The starting design was a nanobody of 124 residues, set against an archaeal protein of the DUF5611 family.

Target sequence: MKFDIKRGHGSSLEGDGLRKLMQDILGPVKEKDDGTLVTSFGATTQFEVKMLSKTVLSVVSESDKKASPEAMGESSKKYNKFMEAATGFNSKERTKRLKKKAKDGKL

Starting nanobody: QVQLVESVGGLVQPGDSLRLSCAASGPISRFLVLAWFRQVPGKEREFVSHITEFLEIVYADSVEGRFTISRDSAKRTVYLQMNTLAPEDTAAYYCAAYDLSGWDDDSDSEVDSWGQGTLVTVSS

Computed backbone of the complex, before any changes:
Amino acid sequence: MKFDIKRGHGSSLEGDGLRKLMQDILGPVKEKDDGTLVTSFGATTQFEVKMLSKTVLSVVSESDKKASPEAMGESSKKYNKFMEAATGFNSKERTKRLKKKAKDGKL
Amino acid sequence: QVQLVESVGGLVQPGDSLRLSCAASGPISRFLVLAWFRQVPGKEREFVSHITEFLEIVYADSVEGRFTISRDSAKRTVYLQMNTLAPEDTAAYYCAAYDLSGWDDDSDSEVDSWGQGTLVTVSS
Repeated sequence: MKFDIKRGHGSSLEGDGLRKLMQDILGPVKEKDDGTLVTSFGATTQFEVKMLSKTVLSVVSESDKKASPEAMGESSKKYNKFMEAATGFNSKERTKRLKKKAKDGKL
Repeated sequence: QVQLVESVGGLVQPGDSLRLSCAASGPISRFLVLAWFRQVPGKEREFVSHITEFLEIVYADSVEGRFTISRDSAKRTVYLQMNTLAPEDTAAYYCAAYDLSGWDDDSDSEVDSWGQGTLVTVSS
């Protein structure tokens, strides 16, 4: 899934910026050969993040379908904290952007 | 027609916790958002929280920090963990579903389906 990064925000993620942000909010980070950063947290078993450009963040996640509600809650809290910090858009702004993409047939 | 079934609510003491759940069934191919609303008798129904299929979350200011919304991996069940309950949280709680692509409705109703509601009472 591709998410918009607020203009001017992407420079904070360059270099080690994205890795440090993931480590601070989500947990220990591994790196794939193509530069994709990977972590896990709560019910989220695989969380893959890559900065595609200064304005586009790629996010792919997989979750434990049998996780407890407590673990699902941790995943939701950490995901939303990370996504606001990484994109510069809060959950309300990201929801509005998703609504526009759905209206435009881009979901 | 999408069907929404809430868990049984309850009577609790101030400071207690309670978890609500809501299971969605039926044709939900356009089902992108699950939400909780509540209605205090004599007041309008108010938004509590929503979670998108992509895990974007919004809370009403009155519950942020105390309530946690979550969604299972199959995205057919939504939960509301209510902590530090207070008498002002007494209400009928409703599960709701809506499709983000339905924005063209001039009635500006975004909710496609409602649950029957479940009563949560926090004693005063």

Positions are numbered sequentially along each chain, not by an antibody scheme. The binder's CDR2, from F54 to V58, lay against the target's helices around Y79, N80, S91 and R94. CDR3 reached target residues L98, K99 and A102, while the framework rested on the target's P69 and M72, with a salt bridge from binder R19 to target E70. All structures and outcomes here were computed, and none was confirmed by experiment.

## Round 1: position 56

Once E was changed to D at position 56, the predicted interaction was undermined. E56, in CDR2, had formed a hydrogen bond with the target's Y79 and a salt bridge with its R94, and lay against its L98. The variant could not be placed reliably. Aspartate keeps the charge but is one carbon shorter, so reach probably mattered.

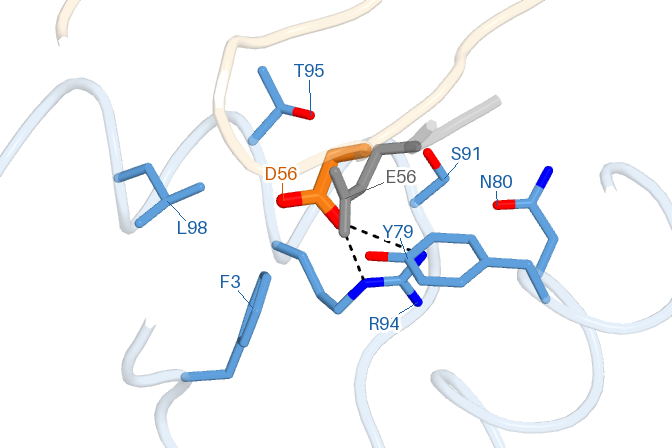
E to D at position 56 near target Y79, R94 and L98, with the old side chain gray, the new one orange and target residues blue. In every panel, a dashed line is a polar contact in that particular model; a bond that most other predictions lack is treated as absent in the text.

## Round 2: positions 56 and 110

After E to D at both positions 56 and 110, predicted binding was reduced. E110, in CDR3, had made no lasting target contact, and the placement was again uncertain. The substitution at 56 had been enough to cause this alone.

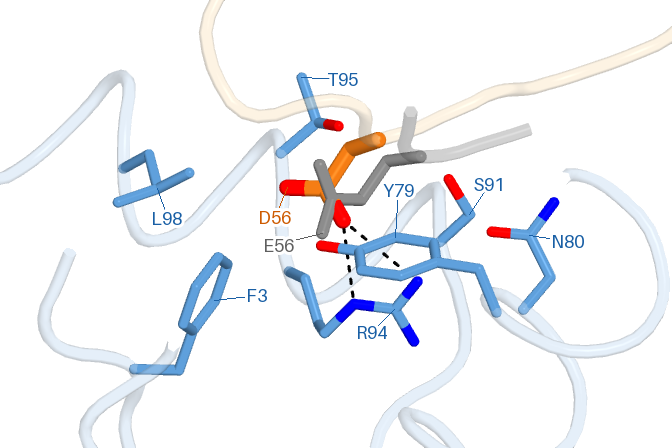
E to D at position 56, with target Y79, R94 and L98.

## Round 3: position 57

With I to T at position 57, the modelled grip tightened. Isoleucine had rested against the target's S76 and N80, with a backbone hydrogen bond to its S91. Threonine kept that bond and added side-chain and backbone hydrogen bonds to N80, so a small hydroxyl-bearing residue seemed to suit this polar patch. Binder I69 also gained a backbone bond to target S76. This became the working design.

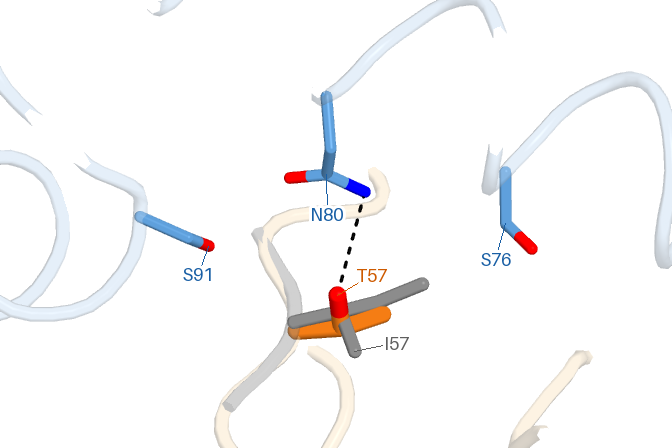
I to T at position 57, with target S76, N80 and S91.

## Round 4: positions 31 and 57

With F to Y at position 31 and T to R at position 57, predicted affinity fell sharply. F31, in CDR1, had touched the target's L107. No dependable complex emerged. Arginine may have been too long for threonine's niche, but the substitutions were not tested separately.

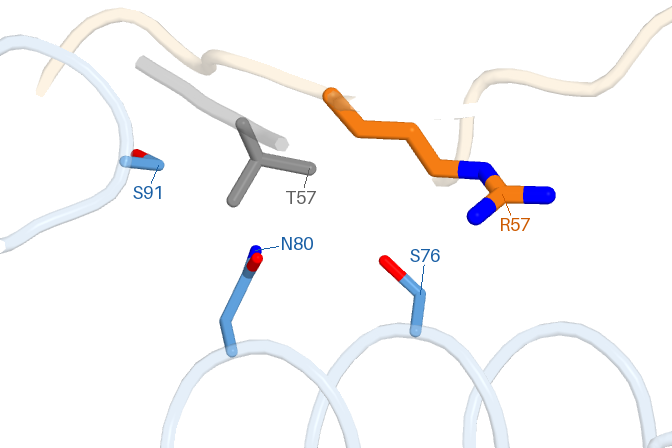
T to R at position 57, with target S76, N80 and S91.

## Round 5: position 55

Once L was changed to F at position 55, the computed interaction was severely undermined. Leucine had nestled against the target's Y79 while its backbone bonded to the target's N80. The variant found no reliable position, suggesting that a rigid ring fitted this space poorly.

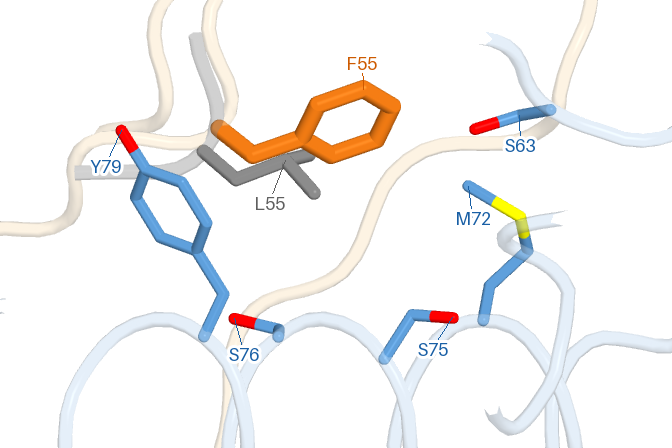
L to F at position 55, with target M72, S76 and Y79.

## Round 6: positions 33 and 101

After V to I at position 33 and S to L at position 101, predicted binding improved greatly. Position 33 made no persistent target contact in either form. In CDR3, serine had touched only the target's A102, whereas leucine also reached its K103, plausibly covering the nonpolar part of that lysine. Binder W103 gained contact with target K96, and binder D106 lost a salt bridge to target K92. Both substitutions entered the working design, their separate shares unknown.

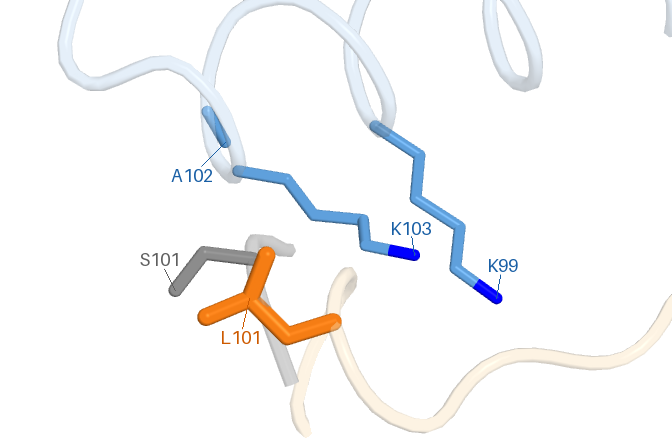
S to L at position 101, with target K99, A102 and K103.

## Round 7: positions 31 and 55

With F to Y at position 31 and L to D at position 55, the modelled grip loosened markedly. Tyrosine kept phenylalanine's contacts with target A102 and L107. Aspartate lost leucine's hold on target Y79 and N80, and binder R19 parted from target P69 and E70. A charge in place of a hydrophobic contact was the likelier cause.

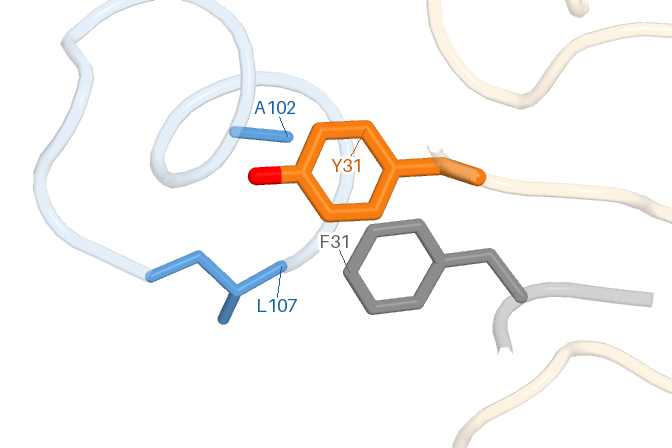
F to Y at position 31, with target A102 and L107.

## Round 8: position 101

With L to Y at position 101, predicted affinity dropped steeply. Leucine had fitted against the target's A102 and K103, but the tyrosine variant could not be positioned with confidence. The ring was perhaps too bulky for that helix surface.

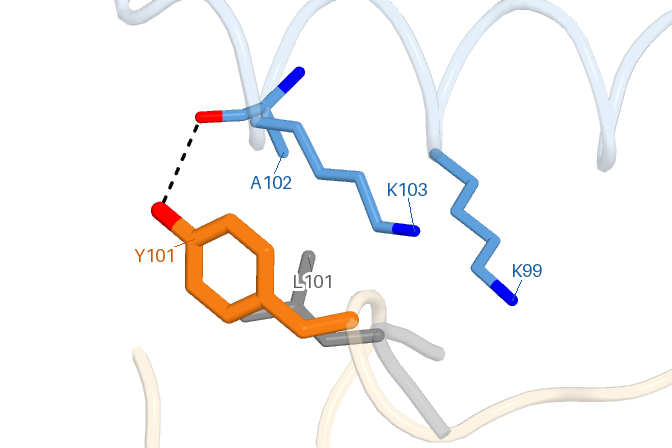
L to Y at position 101, with target K99, A102 and K103.

## Round 9: positions 54 and 55

Once F to R at position 54 and L to F at position 55 were made, the predicted interaction was much weaker, with no trustworthy placement. F54 had sat among the target's hydrophobic M1, L98 and L107, unpromising surroundings for a charge. However, F55 had been damaging alone, so arginine's own effect remained unknown.

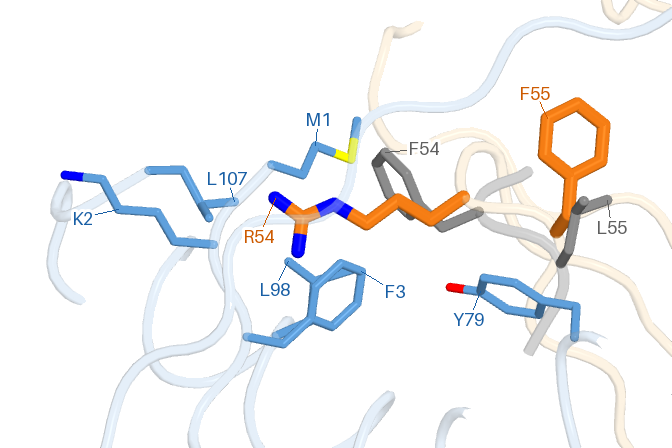
F to R at position 54 and L to F at position 55, with target M1, Y79, L98 and L107.

## Round 10: position 57

After T to I at position 57, computed binding was greatly reduced. Restoring isoleucine recovered contact with the target's S76 but gave up the hydrogen bonds to its N80. This mirrored round 3 and supported the inference that those bonds were worth more than hydrophobic bulk.

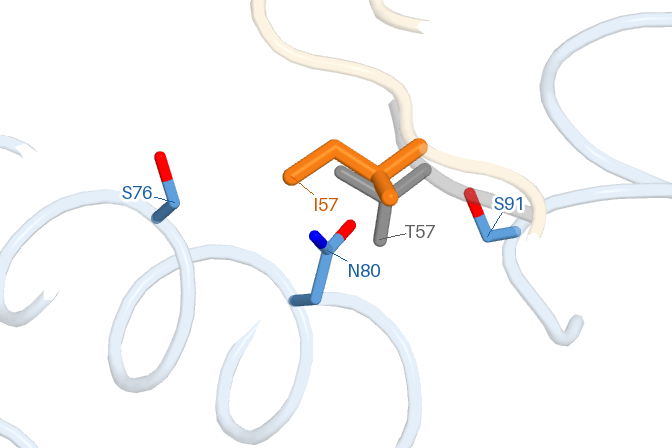
T to I at position 57, with target S76, N80 and S91.

## Round 11: positions 56 and 103

With E to Q at position 56 and W to E at position 103, the modelled grip slackened considerably. Neutral glutamine still touched the target's R94 but lost the salt bridge and the hydrogen bond to target Y79. Binder W103 had spread across target K92, T95 and K96, and glutamate traded that broad contact for a salt bridge with target K103. Either loss could have been responsible.

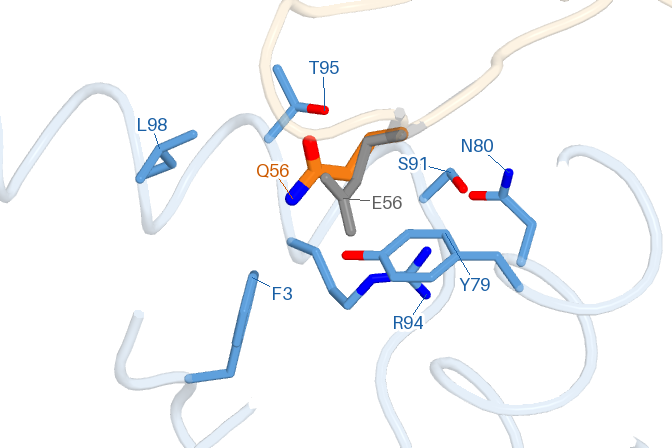
E to Q at position 56, with target Y79, S91 and R94.

## Round 12: positions 30 and 101

With R to I at position 30 and L to W at position 101, predicted affinity fell heavily, and the binding position became uncertain. R30, in CDR1, had hydrogen-bonded to the backbone of target L107. Tryptophan at 101 echoed the difficulty with tyrosine, although its effect was not isolated.

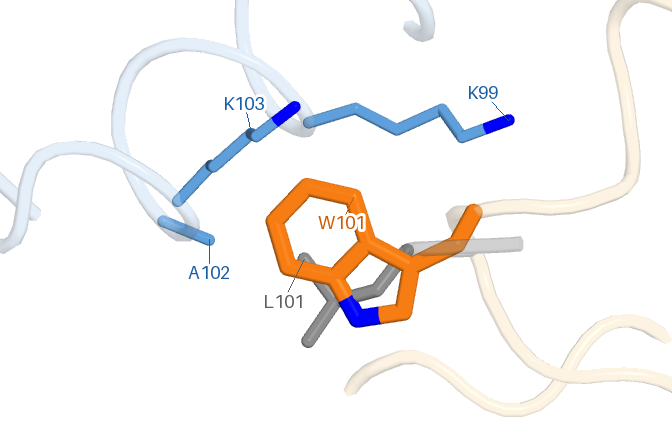
L to W at position 101, with target K99, A102 and K103.

## Round 13: position 55

Once L was changed to V at position 55, the computed interaction was badly weakened. The shorter valine only grazed the target's Y79, and the backbone bonds from binder positions 54 and 55 to target Y79 and N80 disappeared. Hydrophobicity alone was apparently insufficient without leucine's length and shape.

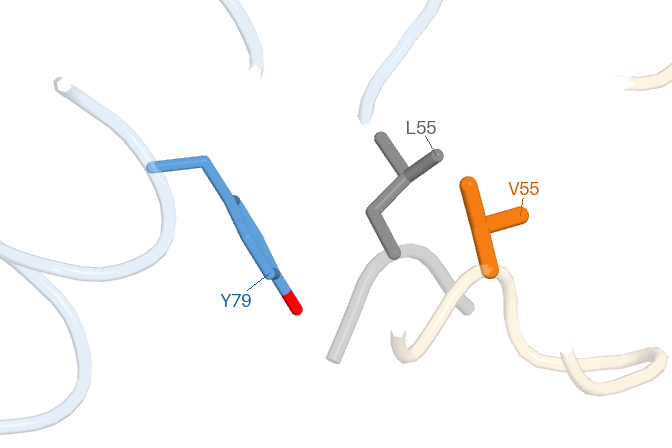
L to V at position 55, with target Y79.

## Round 14: positions 30 and 102

After R to L at position 30 and G to D at position 102, predicted binding improved. Leucine gave up arginine's bond to target L107. Aspartate brushed the target's K99, where glycine had made no regular contact, and binder D105 lost its salt bridge to target K96. The contacts did not explain the gain, though added negative charge might suit this lysine-rich helix. Both substitutions joined the working design.

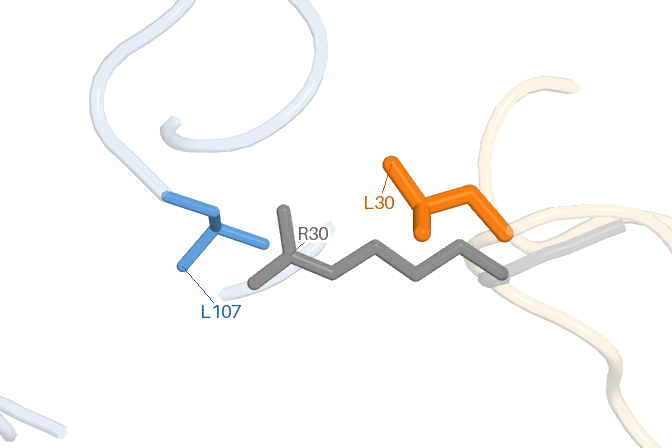
R to L at position 30, with target L107.

## Round 15: positions 54 and 101

With F to Y at position 54 and L to T at position 101, the modelled grip loosened drastically, leaving no credible arrangement. Tyrosine brought a hydroxyl to a position facing target M1, L98 and L107, while threonine offered less nonpolar surface to target A102 and K103. Either may have contributed.

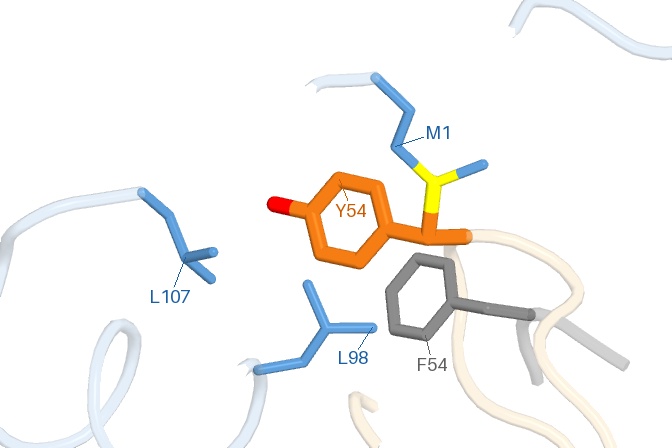
F to Y at position 54, with target M1, L98 and L107.

## Round 16: positions 54 and 57

With F to Y at position 54 and T to Y at position 57, predicted affinity fell. Y54 kept the hydrophobic contacts but lost the backbone bond to target Y79. Y57 leaned against that same tyrosine and retained a backbone bond to target N80, but lost the side-chain bond to N80 and the link to target S91. Binder R19 also left target E70, suggesting a shifted fit.

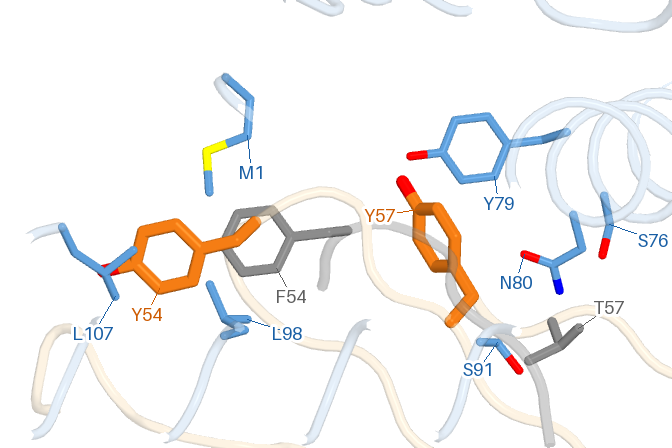
F to Y at position 54 and T to Y at position 57, with target M1, Y79, N80, S91 and L98.

## Round 17: positions 55 and 56

Once L to G at position 55 and E to D at position 56 were made, the predicted interaction was strongly undermined. Glycine kept the backbone bond to target N80, and aspartate kept the salt bridge to target R94, but both lost contact with target Y79. Preserving the charge pair was evidently not enough.

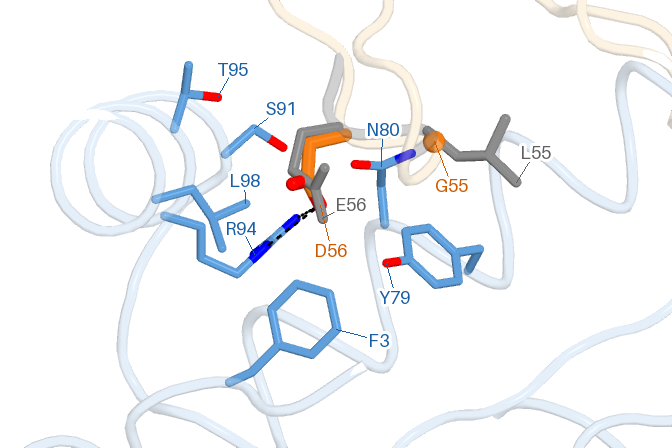
L to G at position 55 and E to D at position 56, with target Y79, N80 and R94.

## What the target favored

The best design was the working design from round 14. It carried R to L at position 30, V to I at 33, I to T at 57, S to L at 101 and G to D at 102. Its interface was modelled with confidence, and its predicted binding was far better than the start's.

Final nanobody: QVQLVESVGGLVQPGDSLRLSCAASGPISLFLILAWFRQVPGKEREFVSHITEFLETVYADSVEGRFTISRDSAKRTVYLQMNTLAPEDTAAYYCAAYDLLDWDDDSDSEVDSWGQGTLVTVSS

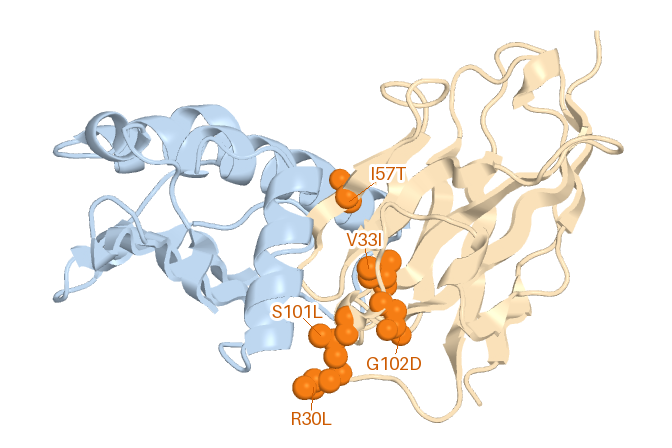
The whole final complex, with the target pale blue, the binder pale orange and side chains that differ from the start as orange spheres.

The predictions favored a closely fitted CDR2: leucine at 55 against target Y79, glutamate at 56 reaching both target Y79 and R94, and threonine at 57 hydrogen-bonding to target N80. In CDR3 they favored leucine at 101, beside target A102 and K103. Phenylalanine at 54 in the hydrophobic patch and tryptophan at 103 along the lysine-rich helix also appeared worth keeping, although neither was replaced on its own. The framework's contacts with target P69, E70 and M72 completed the interface.

The clearest things to avoid, by these predictions, were a ring or a shorter side chain at 55, a shortened acid at 56, isoleucine at 57 and an aromatic residue at 101.